# Designing a nanobody against a DUF2591 protein

The target is a DUF2591 domain-containing protein from Gammaproteobacteria.

Target sequence: MAAYNLHIKRENEILDSEWLAICAQDKTLSVQHVAIAINPQTGEKIEISTPNSCVWTSPASCNKYYFSYFNGRITFGSDEIQVNKAKEIAKLLRAKVVGDEGEEY

Starting nanobody, numbered sequentially rather than by an antibody scheme: DVQLVESGGGLVQPGGSLRLSCVASGFNVVVMNIGWVRQAPGKGLEWVSEIMKTAVKPYADSVKGRFAISRDNAKNTLYLQMNRLKPEDTAVYYCARGESYDPGMYYAGQGTQVTVSS

A model of the two together, with the target as the first chain:
């Protein structure tokens, strides 16, 4: 299946302070203020400001999964492991996990 | 000040094509390293391609032969022609320009979403 966007969303916008509090209280989540890509030709780092990004490290696999906050919602990918974590976060925020067309997960 | 505005994203079927645009203001696209990075859903940031000051146009291995970067100096605009799109190309694409004063730092726009889905 192709990767696609999923969102943690509720009727009232999720405040960035609420999101950052979730990230601060959960040991498996880490706020990431910049995203980094490496130019493979030069080794030069390309840094983009992402003040509301949060990286989840799965305890079982140590794999990293990225959550992005934008416009009162949190956007992530369709990987089943990340979806399960997102549902946990959504309960804490009284929110739902939905796709781009509102389909609930 | 410096602004980069990406556009041209959308929903496309596998095998399709899109052309992304990045309109620059506050600097001339000819004199800087400038290029594209992308972030797939739930993944980290990936470097895609640049036009270097030396005019060399390197590409990530995952897009070589399918994507072509170019610029239009008269419009101060950078382009990314994306052909033979695959589901794994689904991402937000950002135009990024290097800092003249701080190596390793780039300005970027707010991004344009590309979704490749059947």
């Amino acid at each position: 299946m192709a990767a696609y966007n999923l969102h943690i969303k509720r009727e009232n916008e999720i405040l960035d302070s609420e999101w950052l509090a979730i990230c601060a209280q959960d040991k498996t989540l880490s706020v990431q203020h910049v995203a980094i890509a490496i130019n493979p030709q030069t080794g030069e780092k390309i840094e983009i400001s992402t003040p509301n990004s949060c990286v989840w490290t799965s305890p079982a696999s140590c794999n990293k999964y990225y959550f992005s906050y934008f416009n009162g919602r949190i956007t992530f990918g369709s990987d089943e492991i990340q979806v399960n974590k997102a549902k946990e976060i959504a309960k804490l925020l009284r929110a739902k996990v939905v796709g781009d067309e509102g389909e609930e997960y | 000040d410096v602004q980069l505005v990406e556009s041209g994203g959308g929903l496309v079927q596998p095998g399709g094509s899109l052309r992304l645009s990045c309109v620059a203001s506050g600097f001339n696209v000819v004199v800087m390293n400038i290029g594209w990075v992308r972030q797939a859903p739930g993944k980290g940031l990936e470097w895609v391609s640049e036009i270097m000051k030396t005019a060399v146009k390197p590409y990530a291995d995952s897009v070589k032969g399918r994507f072509a970067i170019s610029r239009d100096n008269a419009k101060n605009t950078l382009y990314l022609q994306m052909n033979r799109l695959k589901p794994e190309d689904t991402a937000v694409y950002y135009c990024a320009r290097g800092e003249s004063y701080d190596p390793g730092m780039y300005y970027a726009g707010q991004g344009t979403q590309v979704t490749v889905s059947s």

Every structure and binding outcome here is computed, and nothing has been measured.

## Round 1

In which direction does the binder's Glu50→Arg + Tyr106→His push binding? Sharply downward, by prediction. In the starting design, Glu50 hydrogen-bonds to target Asn39, while Tyr106 hydrogen-bonds to target Glu44 and rests against both it and Ile46. The variant cannot be placed reliably on the target. Reversing the charge at 50 or shortening the aromatic side chain at 106 could disrupt these contacts, and this pair alone cannot separate the effects.

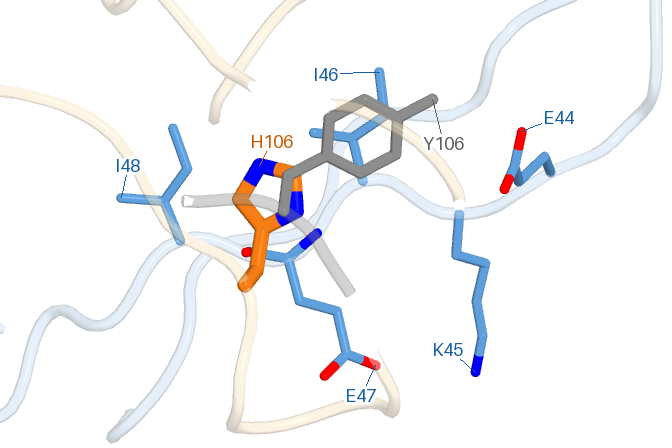
Tyr106→His with the variant laid onto the earlier pose, showing the old side chain in gray, the new in orange, and target Glu44 through Ile48 in blue. In every panel, a dashed line is a polar contact in that particular model; a bond that most other predictions lack is treated as absent in the text.

## Round 2

Does the Gly104→His variant still hold onto the target as well as the starting design? No, it is predicted to hold on far less well. Binder Gly104 only grazes target Lys45, Ile46 and Glu47, and with histidine no dependable pose emerges. There may be little room beside this stretch of the target, or the binder's loop may need glycine's flexibility.

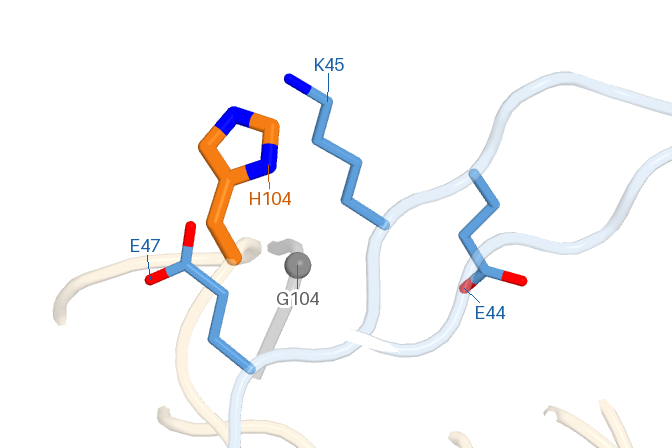
Gly104→His, with target Glu44, Lys45 and Glu47.

## Round 3

Does Pro58→Asn bring about stronger binding than that of the best design so far? No, predicted binding weakens. Binder Pro58 sits against Gln41 in a target loop, whereas the variant's placement is uncertain. A small polar amide may be a poor substitute for the nonpolar surface of the proline ring.

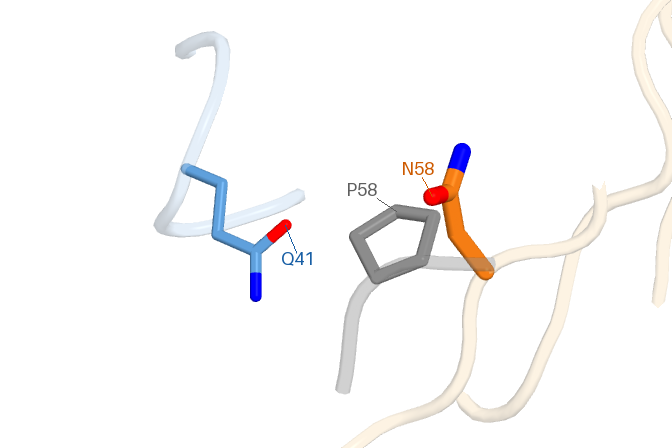
Pro58→Asn, with target Gln41.

## Round 4

Which way does Met52→Val push binding? Downward, in the model. Binder Met52 makes only faint contact with target Asn39 and Thr42, yet the valine variant finds no convincing pose. Such light contact explains little, though a side chain that branches near the backbone may fit less easily than flexible methionine.

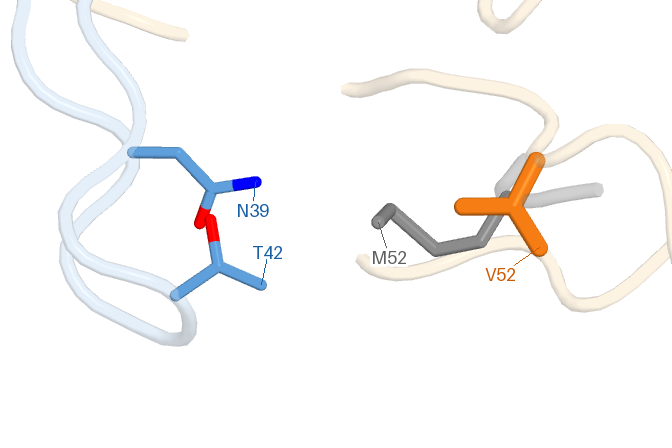
Met52→Val, with target Asn39 and Thr42.

## Round 5

Does the Asn33→Tyr variant hold onto the target as well as before? Yes, about as well, by prediction. Binder Asn33 just brushes target Glu44, and tyrosine does the same. The larger ring seems to be accommodated without adding a useful interaction, so the starting design remains the best so far.

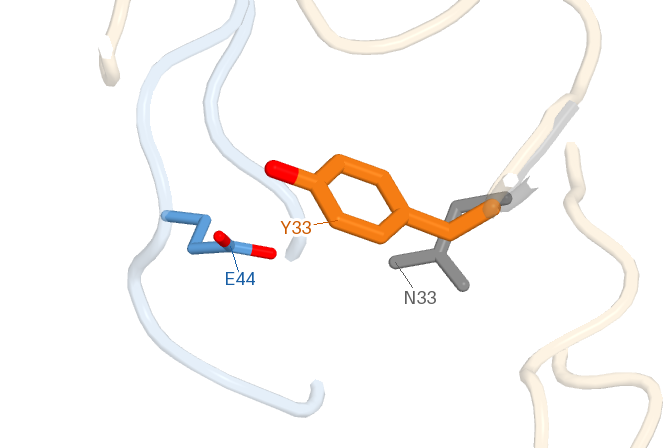
Asn33→Tyr, with target Glu44.

## Round 6

Does Asn28→Thr + Met52→Tyr bring about stronger binding? No, computed binding weakens. Binder Asn28 has no consistent contact with the target, Met52 lies at the edge of target Asn39 and Thr42, and the variant has no trustworthy pose. Together with round 4, this hints that position 52 prefers methionine, although Thr28 may contribute to the loss.

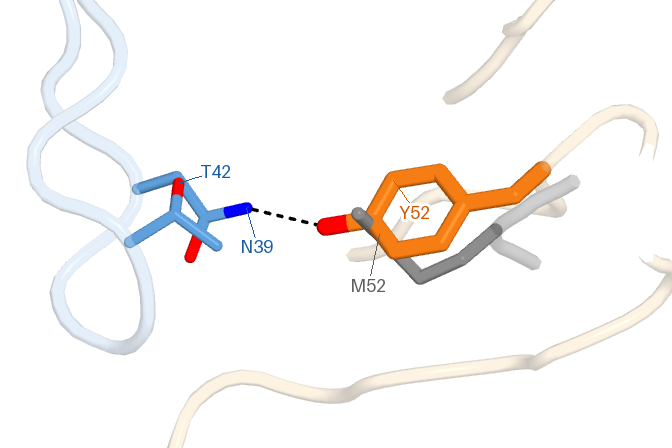
Met52→Tyr, with target Asn39 and Thr42.

## Round 7

In which direction does Met52→Thr + Gly104→Phe move binding? The prediction is downward. The original binder residues skim the target, Met52 at Asn39 and Thr42, and Gly104 along Lys45 to Glu47. The variant's position is too uncertain to assign new contacts. Both sites have already proved sensitive on their own, so either replacement could be responsible.

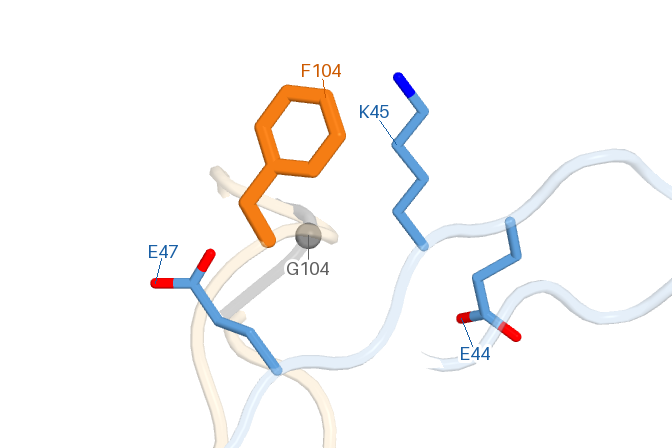
Gly104→Phe, with target Glu44, Lys45 and Glu47.

## Round 8

Does the Glu50→Leu + Tyr106→His variant keep its hold on the target? Yes, its modelled hold is about the same, and the starting design stays in place. Leu50 cannot make glutamate's hydrogen bond and only grazes target Asn39. His106 gives up tyrosine's contacts with target Glu44 and Ile46, while binder Asn33 gains a hydrogen bond to Glu44, perhaps compensating.

This variant differs from that of round 1 only at position 50. Alongside His106, then, it is arginine in place of leucine that brings the large predicted loss.

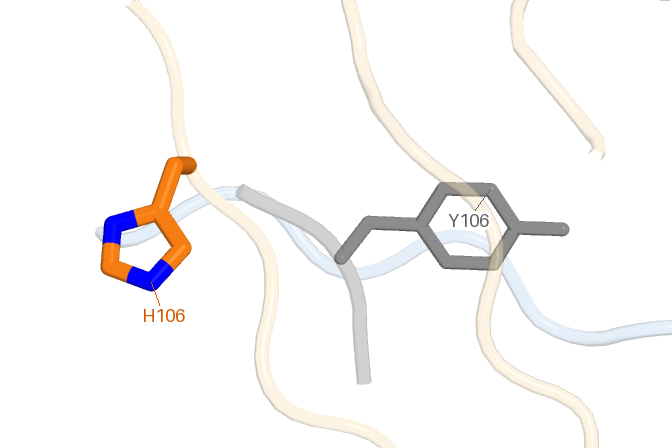
Tyr106→His with the old binder laid onto the new pose and no target residue near enough to draw.

## Round 9

Does Pro103→Leu bring about stronger binding than that of the best design so far? Yes, stronger binding is predicted, and the replacement is carried forward. Neither residue at 103 touches the target steadily, but nearby contacts change. Binder Met105 takes over from Tyr106 against target Ile46, and binder Tyr107 takes over from Ala108 against target Ile48. Removing proline's backbone constraint may let the loop settle more comfortably along this hydrophobic stretch of strand.

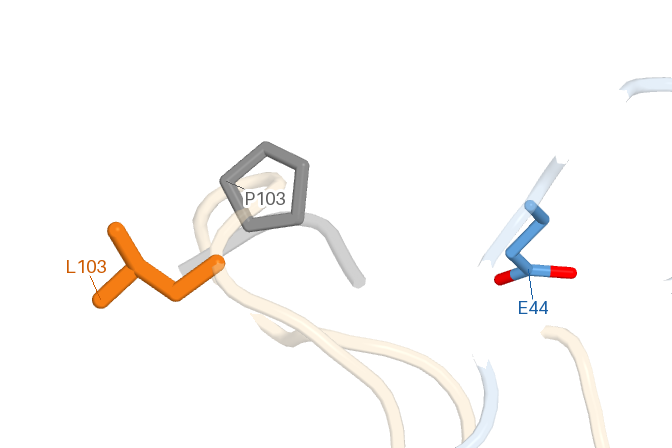
Pro103→Leu, with target Glu44.

## Round 10

Which way does Pro58→Leu + Met105→Lys push binding? Strongly upward, by prediction, and both replacements join Leu103 in the best design so far. Leu58 rests against target Gln41 as proline did. Met105 had packing with target Ile46 and a backbone hydrogen bond with Glu47, whereas Lys105 has no lasting target contact.

Elsewhere, binder Asn33 gains a hydrogen bond to target Glu44, and the backbones of binder Tyr59 and Glu99 bond to target Gln41 and Glu44, respectively. Binder Pro87 leaves target Ala2. The benefit may come from a rearrangement that permits these polar contacts, but neither replacement can take sole credit.

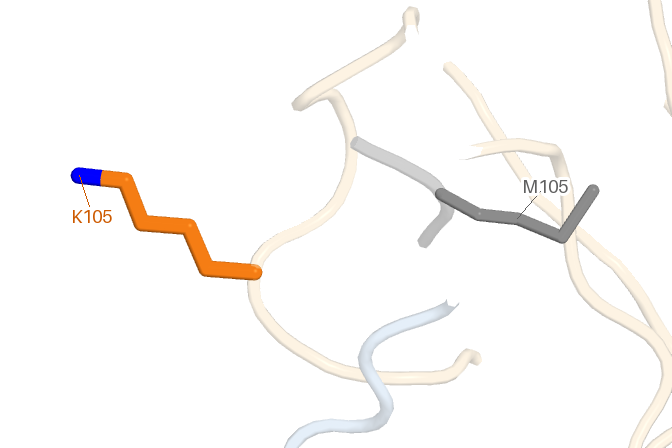
Met105→Lys with the old binder laid onto the new pose and no target residue within drawing range.

## Round 11

Does the Lys105→Ile variant still hold on as well as before? No, it is expected to hold on far less well, so lysine stays. Neither side chain has a steady partner on the target, and the contacts do not explain the drop. One possibility is that a flexible, charged residue that is comfortable in water supports the loop's shape better than a branched, hydrophobic one.

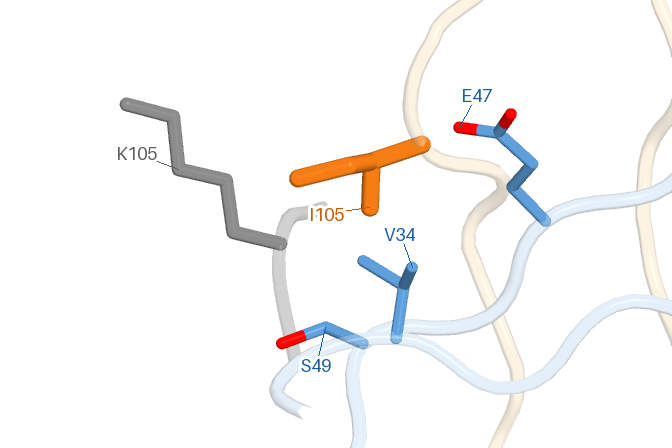
Lys105→Ile with the old binder laid onto the new pose, showing target Val34, Glu47 and Ser49.

## Round 12

Does Gly98→Arg produce stronger binding? No, predicted binding weakens greatly. Binder Gly98 lies in light contact with target Glu44, Lys45 and Ile46. Arginine forms a salt bridge with Glu44, but that residue loses its hydrogen bonds from binder Asn33 and the Glu99 backbone. The bulky side chain appears to displace an arrangement worth more than the new charge pair.

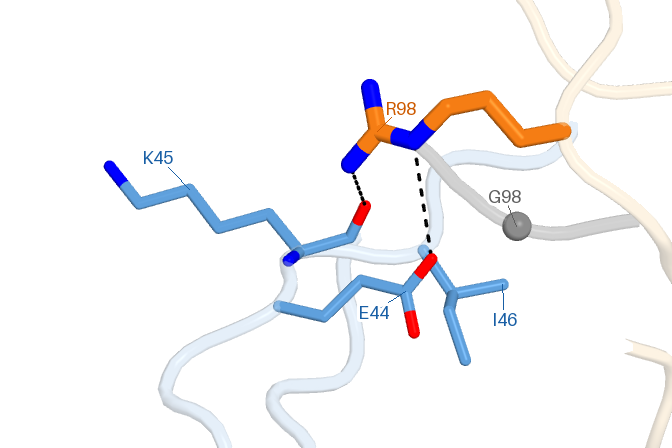
Gly98→Arg, with target Glu44, Lys45 and Ile46.

## Round 13

In which direction does Lys57→Thr push binding? Nowhere much; the prediction stays about level, and Lys57 is retained. Neither residue makes a persistent contact with the target. Although binder position 57 neighbors the contacting Leu58, shortening it and removing its charge seem to matter little.

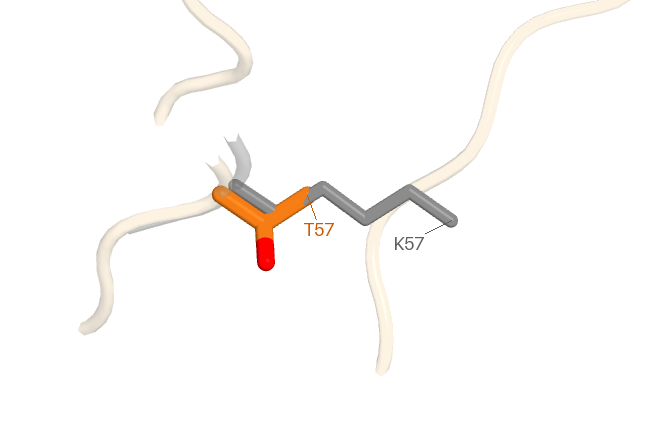
Lys57→Thr, with no target residue close enough to show.

## Round 14

Does the Ser100→Asp + Lys105→Ile variant grip the target as well as before? No, its computed grip is far weaker. Asp100 loses serine's faint contact with target Glu44, and Ile105 brushes target Ile36 and Ile38, where lysine had no regular partner. The binder shifts, its Asn33 and Glu99 lose their hydrogen bonds to Glu44, and its Pro41 parts from target Ala3. Repulsion between Asp100 and Glu44 is plausible, but Ile105 alone already gives a large loss.

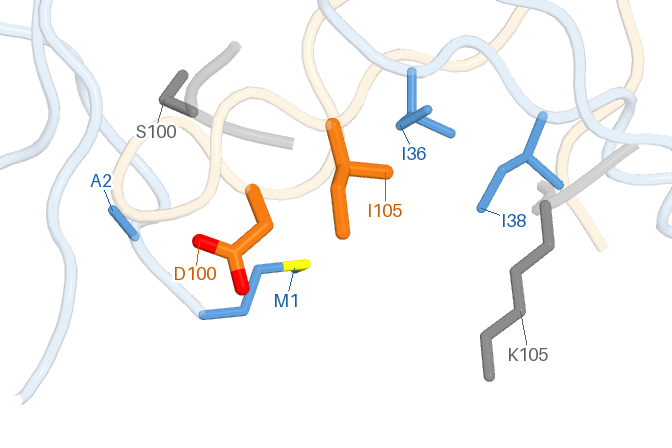
Ser100→Asp + Lys105→Ile with the old binder laid onto the new pose, showing target Met1, Ala2, Ile36 and Ile38.

## Round 15

Does Asn33→Lys + Leu58→His bring about stronger binding? No; predicted binding roughly matches the best design so far, and the pair is not adopted. Lys33 replaces the hydrogen bond to target Glu44 with a salt bridge, while His58 meets target Gln41 more lightly than leucine does. Binder Trp47 trades packing with target Ile38 for Gln41, and the bond from the binder's Glu99 backbone to Glu44 disappears. The gains and losses seem to cancel.

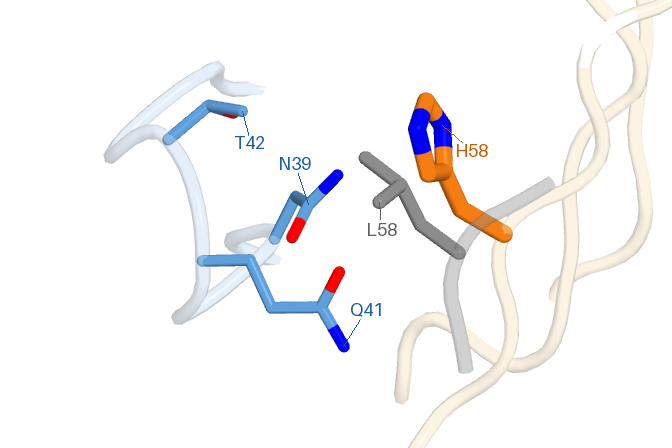
Leu58→His, with target Asn39, Gln41 and Thr42.

## Round 16

Where does Glu50→Phe + Leu58→Ile take binding? Steeply downward, in the model. Glu50 hydrogen-bonds to target Asn39 despite lying near the like charge of target Glu44. Phenylalanine removes both the bond and the repulsion, and leans on target Ile46 instead. Ile58 keeps leucine's contact with target Gln41.

Binder Asn33 also loses its bond to Glu44, and binder Val37 and Pro41 lose packing with target Ala37 and Ala3, respectively. Since Leu50 was tolerated in round 8, the ring's bulk is a likelier cause than the missing Asn39 bond, though Ile58 may share the blame.

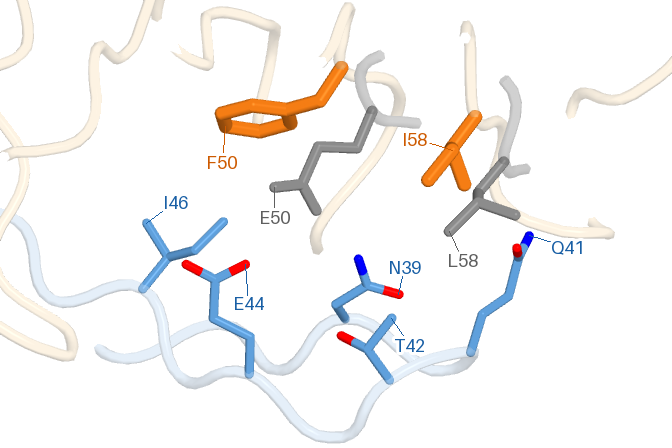
Glu50→Phe + Leu58→Ile, with target Asn39, Gln41, Thr42, Glu44 and Ile46.

## Round 17

Does the Asn33→Ile + Tyr107→Phe variant still hold onto the target as well? No, it is predicted to hold on less well. Ile33 cannot supply asparagine's hydrogen bond and merely grazes target Glu44, while Phe107 loses tyrosine's packing against target Ile48.

Binder Tyr106 regains its bond and packing with Glu44, and binder Trp47 moves from target Ile38 to Gln41. Binder Val37 and Leu58, however, lose their packing with target Ala37 and Gln41. Both replacements remove a polar group, and either could underlie the decline.

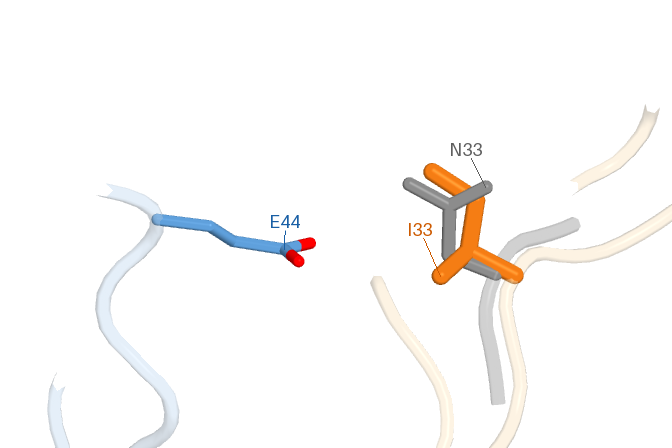
Asn33→Ile, with target Glu44.

## Round 18

Does Asn33→Arg + Glu50→Arg give stronger binding than the best design so far? No, modelled binding weakens greatly. The original hydrogen bonds to target Glu44 and Asn39 vanish as the binder changes position. Arg33 finds no stable partner, while Arg50 bonds to target Ser68 and lies against Phe70. Binder Val37, Trp47 and Leu58 lose packing with target Ala37, Pro40 and Gln41, respectively. As in round 1, arginine seems hard to accommodate at 50 despite the nearby acidic Glu44, although Arg33 may also contribute.

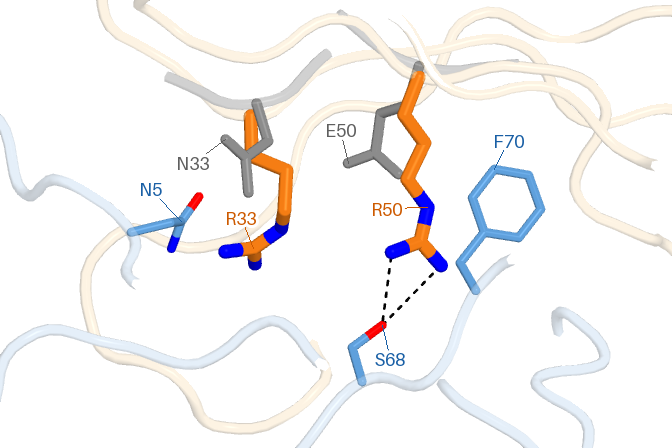
Asn33→Arg + Glu50→Arg with the old binder laid onto the new pose, showing target Asn5, Ser68 and Phe70.

## Which design comes out best?

The design from round 10, carrying Pro58→Leu + Pro103→Leu + Met105→Lys, is the best overall. It is predicted to bind far better than the starting nanobody, and its interface is modelled with confidence.

Final sequence: DVQLVESGGGLVQPGGSLRLSCVASGFNVVVMNIGWVRQAPGKGLEWVSEIMKTAVKLYADSVKGRFAISRDNAKNTLYLQMNRLKPEDTAVYYCARGESYDLGKYYAGQGTQVTVSS

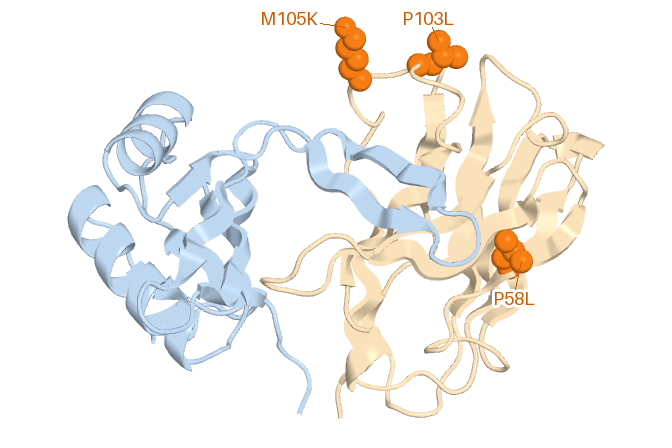
The whole final complex, with the target in pale blue, the binder in pale orange, and side chains that differ from the start as orange spheres.

## What does this target want from a binder?

The predictions favor hydrophobic and aromatic side chains over the target's strands. Binder Val37, Leu45, Trp47, Tyr94 and Tyr107 together cover target Ala35 through Pro40, Ile46 and Ile48. Beyond this patch, binder Pro41 lies against target Ala3 through Asn5, binder Gly42 pairs backbones with target Tyr66, and binder Gln110 and Gln113 meet target Phe70 and Asn5. Of these binder positions only 107 was varied, so the case for the others rests on the modelled structure.

The predictions also favor a polar network along target Asn39 to Lys45. Binder Glu50 bonds to Asn39, binder Leu58 and the Tyr59 backbone engage Gln41, and binder Asn33 and the Glu99 backbone hold Glu44, with Glu99 also bonding to the backbone of Lys45. Asparagine suits position 33, and lysine there and leucine at 50 are each tolerated in the pairs tried. In the binder's long loop, the preferences are glycine at 98 and 104, leucine over proline at 103, and lysine over isoleucine at 105, even though Leu103 and Lys105 make no steady target contact.

The predictions argue against bulky residues at the two glycines, arginine at 50, valine at 52, asparagine at 58 and isoleucine at 105. Phenylalanine at 50 and other departures from Met52 are suspect too, though seen only in pairs. A new salt bridge to target Glu44 brings no predicted gain in either variant that forms one, and preserving the hydrogen bonds around that residue appears to matter more.